A loop phenylalanine on the target marks this site, because both chains of the antibody meet there. The target is an Enterocin A Immunity protein from an unclassified Lachnospiraceae bacterium, and the binder is an antibody Fv made of VH and VL. The structures here are modelled and every effect on binding is an estimate computed from them; no experiment has tested any of it.

Target: MNKFKKDTLLPILYDLALDETTQEDERKIIIDAKNRLETGEDFLTTVSKLKGGLMIVSADHILTENVLKLYSELLRQYPKRDIFGLPGGFIV

Starting design, VH then VL: VH: EVQLQQSGAELVRPGALVKLSCKASGFTITDHGMHWVKQRPEQGLELIGWIYPGKGITIYDPKFQDKASITADTSSNTAYLQLSSLTSEDTAVYYCARLIGPKRDYWGQGTTLTVSS VL: DIKMTQSPSSMSASLGESVTITCKASRDIDDFLSWYQQKPWKSPKTLIYYTEYLKDGVPSRFSGSGSGQDYSLTISSLESDDTATYYCLQIDNLNGTFGSGTKLELK

Backbone model:
């Protein structure tokens, strides 16, 4: 998959925010990222926040299928070092 | 309901060894980071370390690497903190916790350890 | 090895005021910062995770903000129940680091 741009990421965030299977902790992170992109915040900063938020949620539970697809691609494009209590990232 | 139930207060002599326990309910510790935190009387919080049992990973703050041993028993869903060569500096409340995740930052009630002659 | 500088170490404020507590990291911690409240003889209680997200059940008068190295906890409309010690925690490495704490008292 090509690197995300605002025009390719924003529709994915809309779809996930409206998807009934998205859990509330996941939805909170996704809506925040969507709103940041819509208000013109820096794209790379927004991606970093989205990735980190989903990483924190993944420490609690296995992400829903469609959110996990987004998260896995974010980690592939924008790798993150190990954090406190979640070694090696969370990839199924 | 997630709960972390810690073992009772300990009064021990200098030079002794103690093993504190933290039994989890409402989740399986295998797939989570379980953290230990020290708080001396009238002092701040210090991280001792954490264990991720399902990946076989244990991390210690360097300050505690020769003092603490963190283990887990997944069959009893219990994490342990062992402290050796006890001195008055080890007198503290010890907390177990899960310190990551939006719904799973839970703290045990704490175990008071008193080291006295 | 990440150092956290928390300030102030203590403060007094009146009911209904707003206060701000700050934590500065020795490097960019990518928003991986949480805030905790601890009352005497009680376990710490999580207020905010990942810089700005309130844990369920935490009143909305608590808010978190920041980015990079600089993070803040703001408590608006102070109530007497807010008398406590507050700690930040950064988790952007394997060890993690607590701030030194801020003792808040109501006048």
């Amino acid at each position: 998959m090509n690197k995300f741009k605002k025009d390719t990421l924003l529709p994915i965030l809309y779809d996930l925010a409206l998807d009934e299977t998205t859990q509330e902790d996941e939805r909170k992170i996704i809506i925040d990222a969507k709103n940041r992109l819509e208000t013109g915040e820096d794209f790379l900063t927004t991606v970093s926040k989205l990735k980190g938020g989903l990483m924190i949620v993944s420490a609690d539970h296995i992400l829903t299928e469609n959110v996990l697809k987004l998260y896995s691609e974010l980690l592939r494009q924008y790798p993150k070092r190990d954090i406190f209590g979640l070694p090696g990232g969370f990839i199924v | 309901e997630v709960q972390l139930q810690q073992s009772g207060a300990e009064l021990v002599r200098p030079g002794a060894l103690v093993k504190l326990s933290c039994k989890a309910s409402g989740f399986t510790i295998t797939d989570h980071g379980m953290h230990w935190v020290k708080q001396r009387p009238e002092q701040g919080l210090e991280l001792i370390g954490w264990i991720y049992p399902g990946k076989g990973i244990t991390i210690y703050d360097p300050k505690f690497q020769d003092k603490a041993s963190i283990t887990a028993d997944t069959s009893s869903n219990t994490a342990y903190l062992q402290l050796s060569s006890l001195t008055s500096e080890d007198t503290a409340v010890y907390y177990c916790a899960r310190l990551i995740g939006p719904k799973r930052d839970y703290w045990g009630q704490g175990t008071t350890l008193t080291v006295s002659s | 090895d990440i150092k956290m500088t928390q300030s102030p170490s203590s403060m007094s404020a009146s009911l209904g005021e707003s206060v701000t507590i700050t934590c500065k990291a020795s490097r960019d911690i990518d928003d991986f910062l949480s805030w905790y409240q601890q009352k005497p003889w009680k376990s710490p209680k999580t207020l905010i995770y990942y810089t700005e997200y309130l844990k369920d059940g935490v009143p909305s008068r608590f808010s978190g903000s920041g980015s990079g190295q600089d993070y803040s906890l703001t408590i608006s409309s102070l109530e007497s129940d807010d008398t406590a010690t507050y700690y930040c925690l950064q988790i952007d490495n394997l060890n993690g680091t607590f701030g030194s704490g801020t003792k808040l008292e109501l006048k």

Residues are numbered sequentially along each chain. The phenylalanine is Phe84 of the target. In the starting model, VH Trp50 and Leu99 and VL Ile91 pack on it. Around it lie the target's Asp60, facing CDR-H3, and its Lys49, Lys80 and Arg81, facing VL. Each round tries substitutions on the template, the best design so far.

### Round 1: VH 104 and VL 30

What follows from leucine in place of VH Arg104, in CDR-H3, with glutamate in place of VL Asp30, in CDR-L1?

Prediction: The pair ranks lower, and the template stays. In it, Arg104 packs on the target's Asp60, while Asp30 hydrogen-bonds to Ser48 and forms a salt bridge with Lys80. The variant has no reliable modelled placement, so the contacts cannot say which substitution matters.

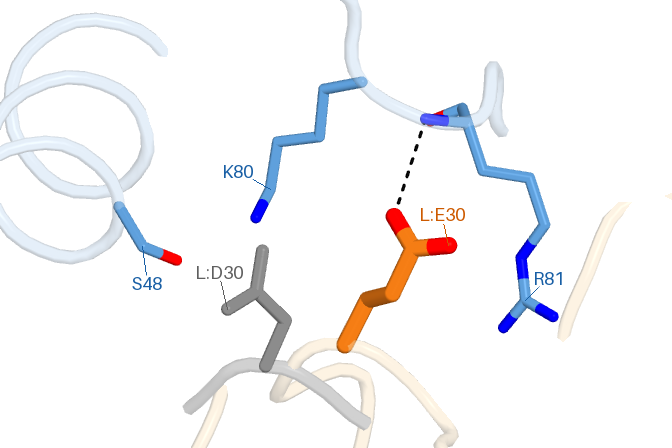
Glutamate (orange) in place of VL Asp30 (gray), near the target's Ser48, Lys80 and Arg81 (blue). Only one of the repeated predictions is pictured each time, with dashes for its possible hydrogen bonds; the text counts only contacts that most of the models share.

### Round 2: VH 99 and VL 92

How does the template respond to aspartate in place of VH Leu99, in CDR-H3, and histidine in place of VL Asp92, in CDR-L3?

Prediction: Binding is predicted to weaken greatly, so the template is kept. Leu99 packs on the target's Phe84, and Asp92 forms salt bridges with Lys80 and Arg81. The new side chains cannot be placed with confidence. Charge is a likely reason: aspartate brings it to a greasy contact, and histidine gives up a firm negative one.

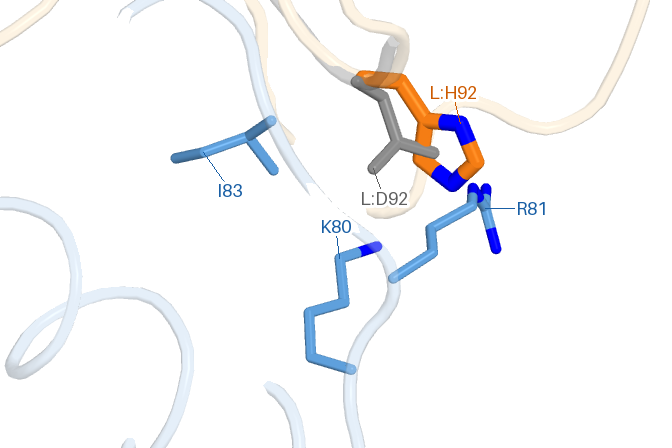
Histidine in place of VL Asp92, laid onto the earlier pose, near the target's Lys80, Arg81 and Ile83.

### Round 3: VH 52, 99 and 101

What if VH takes glutamate in place of Tyr52, in CDR-H2, plus valine in place of Leu99 and aspartate in place of Gly101, both in CDR-H3?

Prediction: This trio is expected to be a weaker binder, and the template holds. Tyr52 packs on the target's Pro87, Leu99 on Phe84, and Gly101 lightly meets Ile56 and Asp60. The variant's pose is uncertain. Aspartate at 101 may repel the like-charged Asp60, but the three effects are not separated.

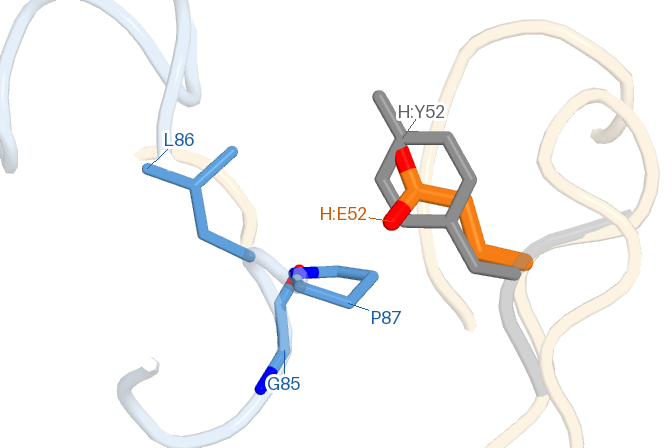
Glutamate in place of VH Tyr52, laid onto the earlier pose, near the target's Gly85, Leu86 and Pro87.

### Round 4: VH 103 and 104, VL 91

What do arginine in place of VH Lys103, leucine in place of VH Arg104 and tyrosine in place of VL Ile91, in CDR-L3, do together?

Prediction: They are expected to reduce affinity, leaving the template unchanged. Lys103 makes a backbone hydrogen bond to the target's Asp60, where Arg104 also packs; Ile91 packs on Phe84 and pairs with it backbone to backbone. The model gives no dependable view of the replacements. Tyrosine's extra bulk may crowd Phe84, though nothing isolates it.

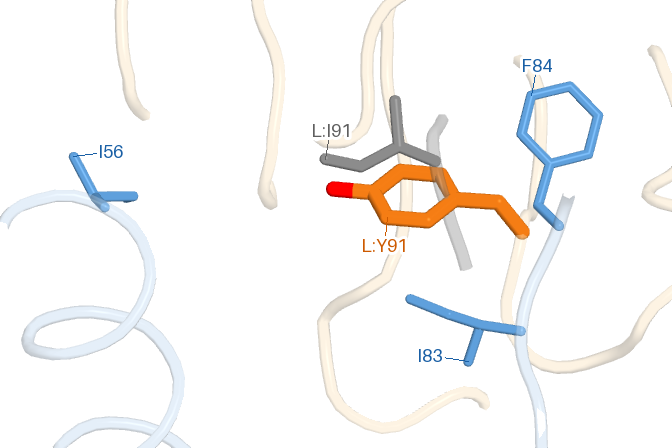
Tyrosine in place of VL Ile91, near the target's Ile56, Ile83 and Phe84.

### Round 5: VL 54 and 94

Does anything change with proline in place of VL Leu54, in CDR-L2, and phenylalanine in place of VL Leu94, in CDR-L3?

Prediction: The variant ranks about level, and the template is retained. Leu54's slight touch on the target's Lys28 disappears, and residue 94 trades packing on Asp82 for a light brush with Phe84. The pose also shifts: VH Lys103 gains a salt bridge with Asp60, but VH His35, Leu47 and Trp50 leave Phe84. Gains and losses may roughly cancel.

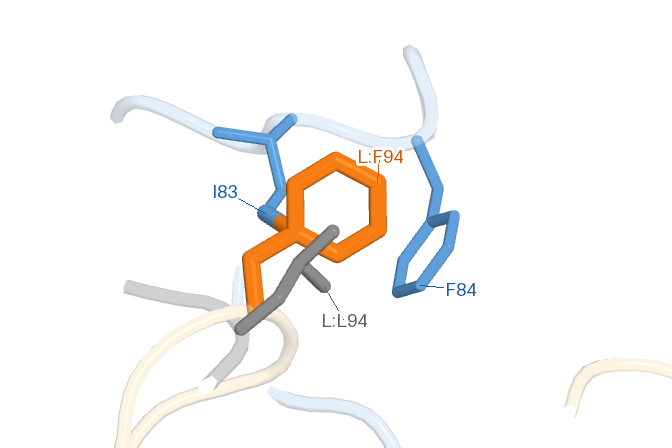
Phenylalanine in place of VL Leu94, with the old binder laid onto the new pose, near the target's Ile83 and Phe84.

### Round 6: VL 49, 50 and 93

How do glycine in place of VL Tyr49, arginine in place of VL Tyr50 and arginine in place of VL Asn93 fare?

Prediction: The trio ranks far lower, so the template remains. Tyr50, in CDR-L2, hydrogen-bonds with the target's Lys49 and packs across Gly52, Gly53 and Ile56. Tyr49 lightly meets Lys28 and Ile56, and Asn93 pairs with Phe84 through the backbone. No trustworthy new contacts emerge. Arginine at 50 probably suffers from the positive charge of Lys49.

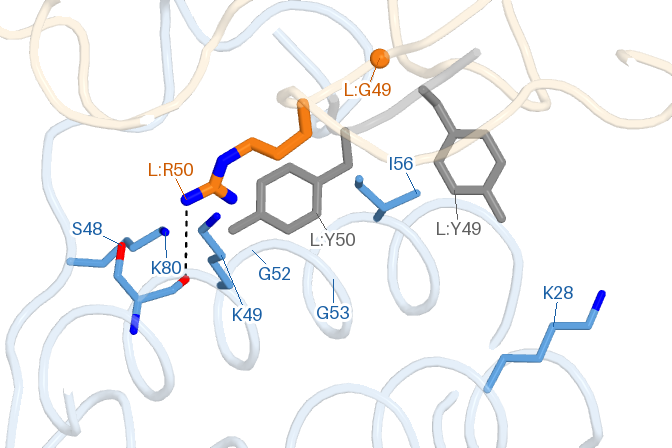
Arginine in place of VL Tyr50 and glycine in place of VL Tyr49, near target residues including Lys28, Lys49 and Ile56.

### Round 7: VH 103, VL 30 and 93

What comes of arginine in place of VH Lys103, glutamate in place of VL Asp30 and serine in place of VL Asn93?

Prediction: Binding is predicted to strengthen, and this becomes the new template. Arg103 keeps the backbone hydrogen bond to the target's Asp60 and adds a salt bridge with Asp25 and hydrogen bonds to Gln23 and His61. Glu30 keeps the salt bridge with Lys80 but loses Ser48; Ser93 keeps its backbone pairing with Phe84. Arg103's additions probably help, though the three arrive together.

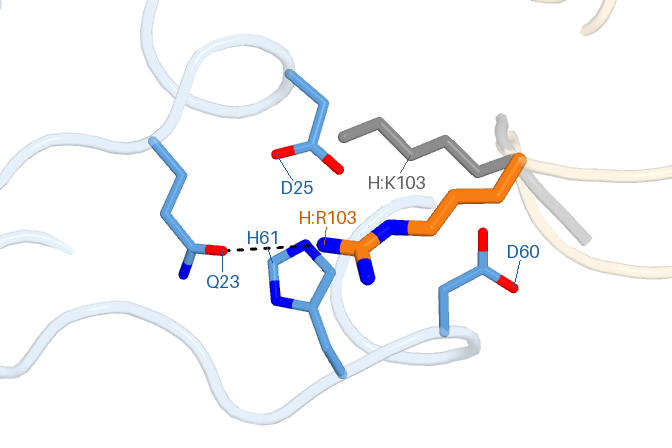
Arginine in place of VH Lys103, near the target's Gln23, Asp25, Asp60 and His61.

### Round 8: VH 57 and VL 93

Starting from that template, what do threonine in place of VH Ile57, in CDR-H2, and threonine in place of VL Ser93 bring?

Prediction: The pair ranks higher and is carried forward. Ile57 loses its packing on the target's Pro87, as does VH Tyr52. Thr93 keeps the backbone pairing with Phe84, while VL Asp92 gains a backbone hydrogen bond to Arg81. These mixed changes do not clearly explain the gain.

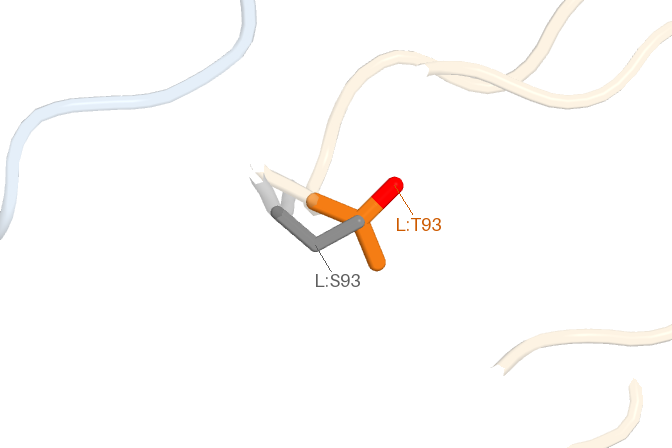
Threonine in place of VL Ser93, with no target residue close enough to be drawn.

### Round 9: VL 49, 53 and 94

Can VL take phenylalanine in place of Tyr49, tryptophan in place of Tyr53, in CDR-L2, and histidine in place of Leu94?

Prediction: The combination is expected to be a much weaker binder, and the template stands. Tyr49 packs on the target's Ile56; Tyr53 packs on Lys28 and Ile29 and hydrogen-bonds to Asp32; Leu94 has only light contacts. The replacements have no settled pose. Tryptophan's greater size may be hard to accommodate.

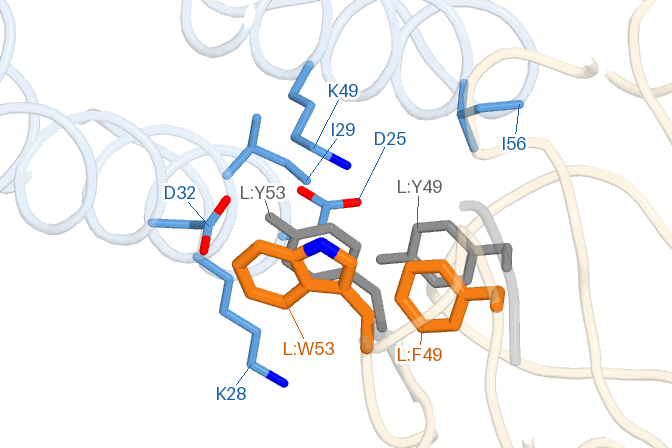
Tryptophan in place of VL Tyr53 and phenylalanine in place of VL Tyr49, near target residues including Lys28, Ile29, Asp32 and Ile56.

### Round 10: VL 30, 53 and 93

What is the effect of tryptophan in place of VL Glu30, histidine in place of VL Tyr53 and isoleucine in place of VL Thr93?

Prediction: It is predicted to diminish binding sharply, and the template does not move. Glu30's salt bridge with the target's Lys80, Tyr53's contacts with Lys28, Ile29 and Asp32, and Thr93's backbone pairing with Phe84 are all put at risk, with no clear replacements modelled. Uncharged tryptophan cannot restore the salt bridge, a probable part of the cost.

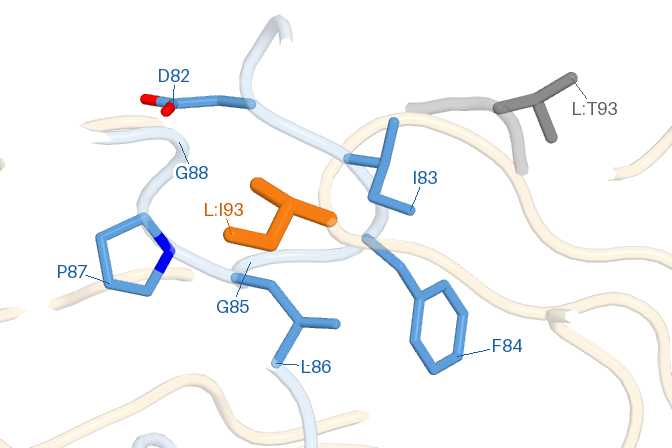
Isoleucine in place of VL Thr93, laid onto the earlier pose, near target residues including Asp82, Phe84 and Pro87.

### Round 11: VL 50, 56 and 95

How does VL cope with isoleucine in place of Tyr50, asparagine in place of Asp56 and arginine in place of Asn95?

Prediction: Affinity is expected to be greatly reduced, so the template is unchanged. Tyr50's side chain hydrogen-bonds to the backbone of the target's Lys49 and packs on Gly52, Gly53 and Ile56; Asp56 and Asn95 only graze Lys28 and Phe84. The new pose is unresolved. Isoleucine's side chain cannot hydrogen-bond, which likely contributes.

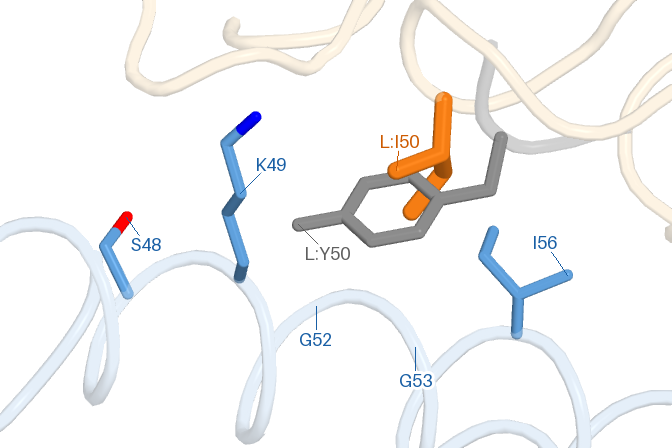
Isoleucine in place of VL Tyr50, near the target's Ser48, Lys49, Gly52, Gly53 and Ile56.

### Round 12: VH 33 and 52

What do asparagine in place of VH Gly33, in CDR-H1, and aspartate in place of VH Tyr52 do?

Prediction: The double substitution is expected to enhance affinity and becomes the template. Asn33 makes slight contact with the target's Phe84 and Gly85, where glycine had none; Asp52 gives up Tyr52's faint touch on Gly85. VH Ile100 gains packing on Ile56, and VL Leu89 loses Phe84. Such small shifts leave the improvement largely unexplained.

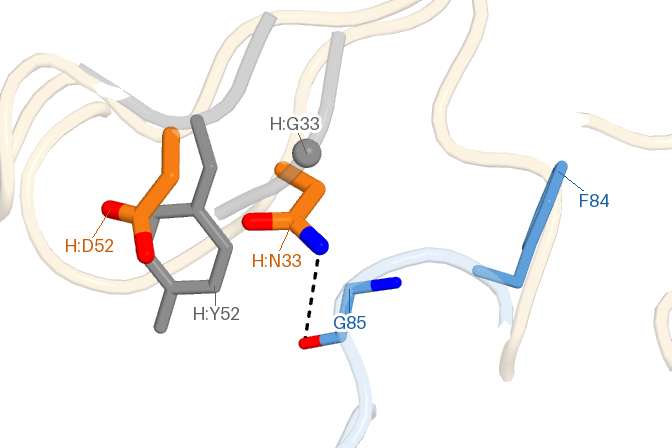
Asparagine in place of VH Gly33 and aspartate in place of VH Tyr52, near the target's Phe84 and Gly85.

### Round 13: VH 33 and VL 30

What if two positions go back to their starting residues, with glycine in place of VH Asn33 and aspartate in place of VL Glu30?

Prediction: The reversal ranks lower, and the template keeps Asn33 and Glu30. Asp30 still forms the salt bridge with the target's Lys80, but Gly33 loses the light touches. In CDR-H3, Ile100 loses Ile56, Pro102 loses Asp25 and Arg103 loses Gln23, which may outweigh a new hydrogen bond from Arg98 to the backbone of Ala59.

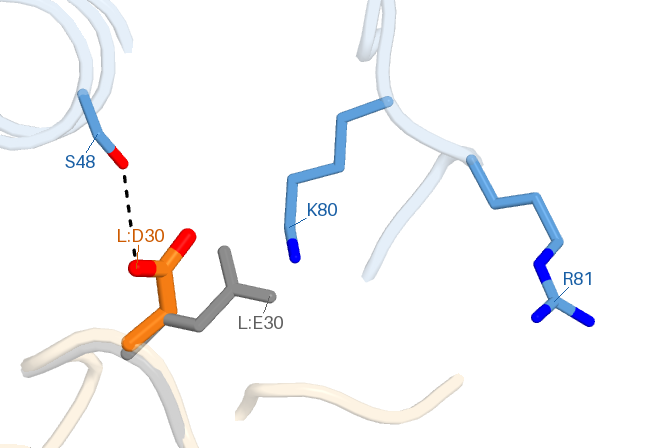
Aspartate in place of VL Glu30, near the target's Ser48, Lys80 and Arg81.

### Round 14: VH 54 and 104, VL 55

How do lysine in place of VH Gly54, leucine in place of VH Arg104 and isoleucine in place of VL Lys55 behave together?

Prediction: Binding is predicted to weaken severely; the template persists. None of the three original residues has a steady target contact. Leu104 now packs on the target's Phe84, but the pose shifts and VH Ile100 loses Ile56, Ala59 and Phe84. That lost greasy contact is a plausible reason.

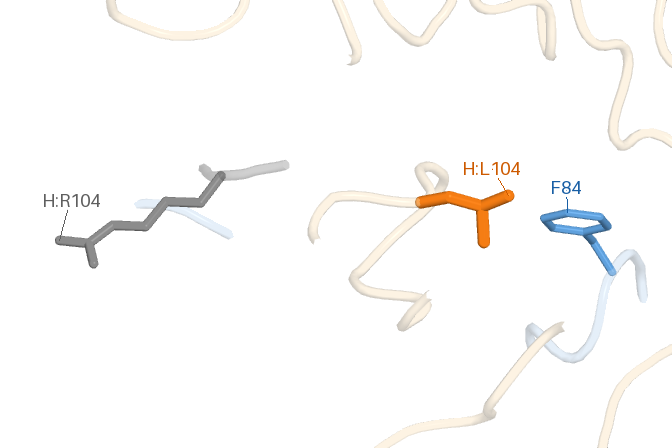
Leucine in place of VH Arg104, with the old binder laid onto the new pose, near the target's Phe84.

### Round 15: VH 104 and 105, VL 32

What happens with leucine in place of VH Arg104, asparagine in place of VH Asp105 and tyrosine in place of VL Phe32, in CDR-L1?

Prediction: This set is predicted to boost binding and becomes the template. Leu104 gains packing on the target's Asp60 and a backbone hydrogen bond to it. Asn105 touches nothing steadily, and Tyr32 keeps all of Phe32's packing on Gly52, Met55, Ile56, Lys80 and Ile83. Leu104's contacts may help, but no variant isolates them.

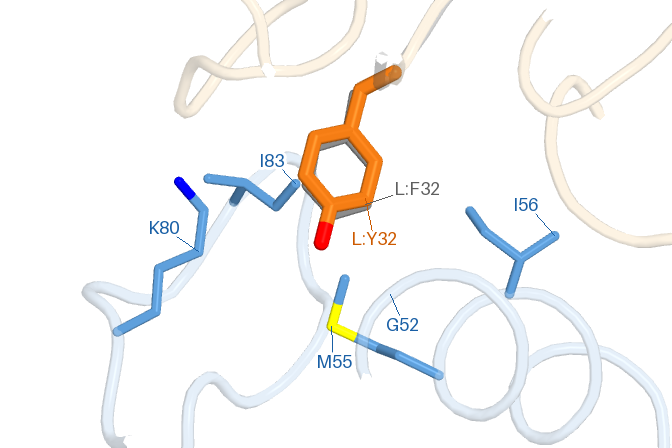
Tyrosine in place of VL Phe32, near the target's Gly52, Met55, Ile56, Lys80 and Ile83.

### Round 16: VH 100, VL 27 and 92

Does the template tolerate leucine in place of VH Ile100, histidine in place of VL Arg27 and proline in place of VL Asp92?

Prediction: The trio ranks far lower, and the template is kept. Leu100 holds only the target's Ala59, losing Phe84 and Leu86. Arg27's proximity to like-charged Arg81 ends, but so do Asp92's salt bridges with Lys80 and Arg81. The pose shifts, and VH His35, Leu47 and Trp50 leave Phe84. Losing Asp92's negative charge is a likely factor.

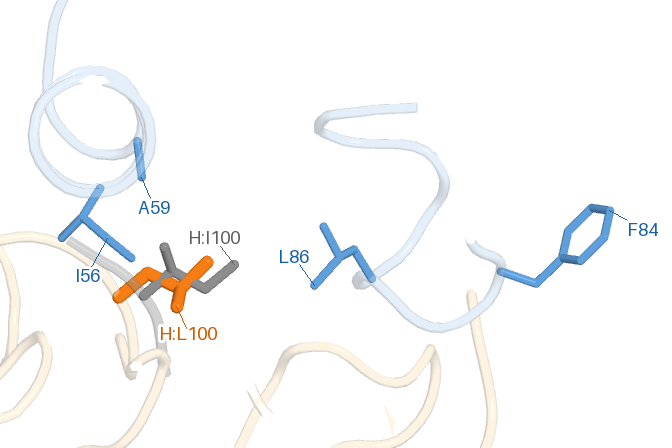
Leucine in place of VH Ile100, near the target's Ile56, Ala59, Phe84 and Leu86.

### Round 17: VH 104, VL 31 and 93

What follows from asparagine in place of VH Leu104, glycine in place of VL Asp31 and aspartate in place of VL Thr93?

Prediction: The variant is expected to be a far weaker binder, so the template stays put. Asn104 swaps packing on the target's Asp60 for an added hydrogen bond, and Asp93 keeps the backbone pairing with Phe84. Gly31, however, has no charge with which to hold Lys49, a probable cost.

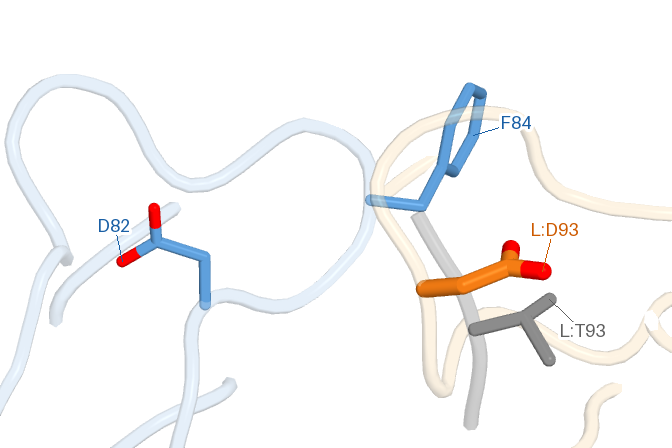
Aspartate in place of VL Thr93, near the target's Asp82 and Phe84.

### Round 18: VL 32 and 94

And glutamine in place of VL Tyr32 with arginine in place of VL Leu94?

Prediction: The pair is expected to reduce affinity strongly, and the template is not replaced. Tyr32's broad packing shrinks to a faint touch on the target's Met55, while Arg94 packs on Leu86. The pose shifts, and VH His35, Leu47 and Trp50 lose Phe84. Glutamine lacks the aromatic ring, which probably matters here.

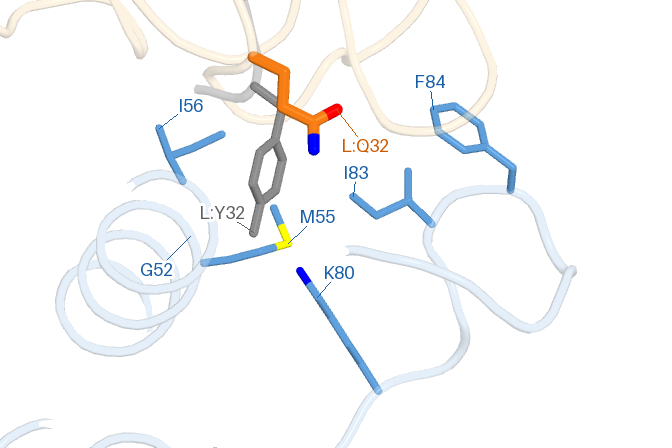
Glutamine in place of VL Tyr32, near target residues including Met55, Ile56, Lys80 and Ile83.

### The final template

The overall best is the Round 15 design, which ranks far higher than the start.

Final design, VH then VL: VH: EVQLQQSGAELVRPGALVKLSCKASGFTITDHNMHWVKQRPEQGLELIGWIDPGKGTTIYDPKFQDKASITADTSSNTAYLQLSSLTSEDTAVYYCARLIGPRLNYWGQGTTLTVSS VL: DIKMTQSPSSMSASLGESVTITCKASRDIEDYLSWYQQKPWKSPKTLIYYTEYLKDGVPSRFSGSGSGQDYSLTISSLESDDTATYYCLQIDTLNGTFGSGTKLELK

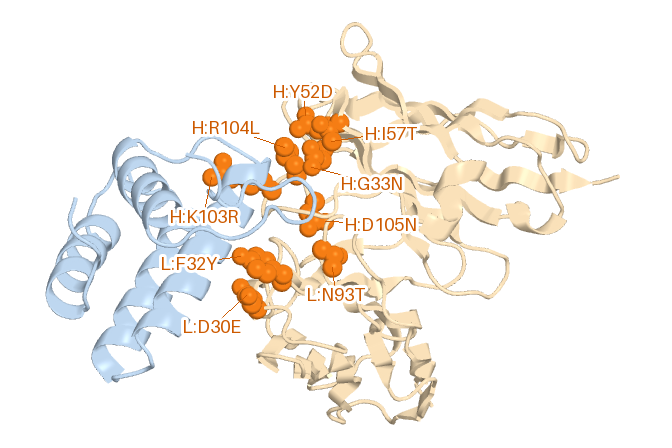
The whole final complex, with the target pale blue, the binder pale orange, and side chains that differ from the start as orange spheres.

### What this target wants from a binder

The predictions favor a greasy grip on the target's Phe84, from VH Leu47, Trp50, Leu99 and Ile100 and VL Ile91. Every substitution tried at 99, 100 or 91 ranks lower, though always in company.

They also favor aromatic side chains at VL 32 and 50, over the target's Ile56 and its neighbors. Phenylalanine and tyrosine both serve at 32; at 50, arginine and isoleucine appear only in much weaker variants.

Charge should be matched. Acidic residues at VL 30, 31 and 92 face the target's Lys49, Lys80 and Arg81, and the variants that neutralize them fall far. At VH 103, arginine suits the acidic patch of Asp25 and Asp60, although it also appears in one lower-ranked combination. VL 93 seems to prefer something small and polar; arginine, isoleucine and aspartate there all come with large predicted losses.

Some lessons stay open. Leucine at VH 104 appears in both stronger and weaker combinations, so its value depends on its partners. Glutamate at VL 30 does too, and the benefit of the VH 33, 52 and 57 substitutions is not explained by their contacts.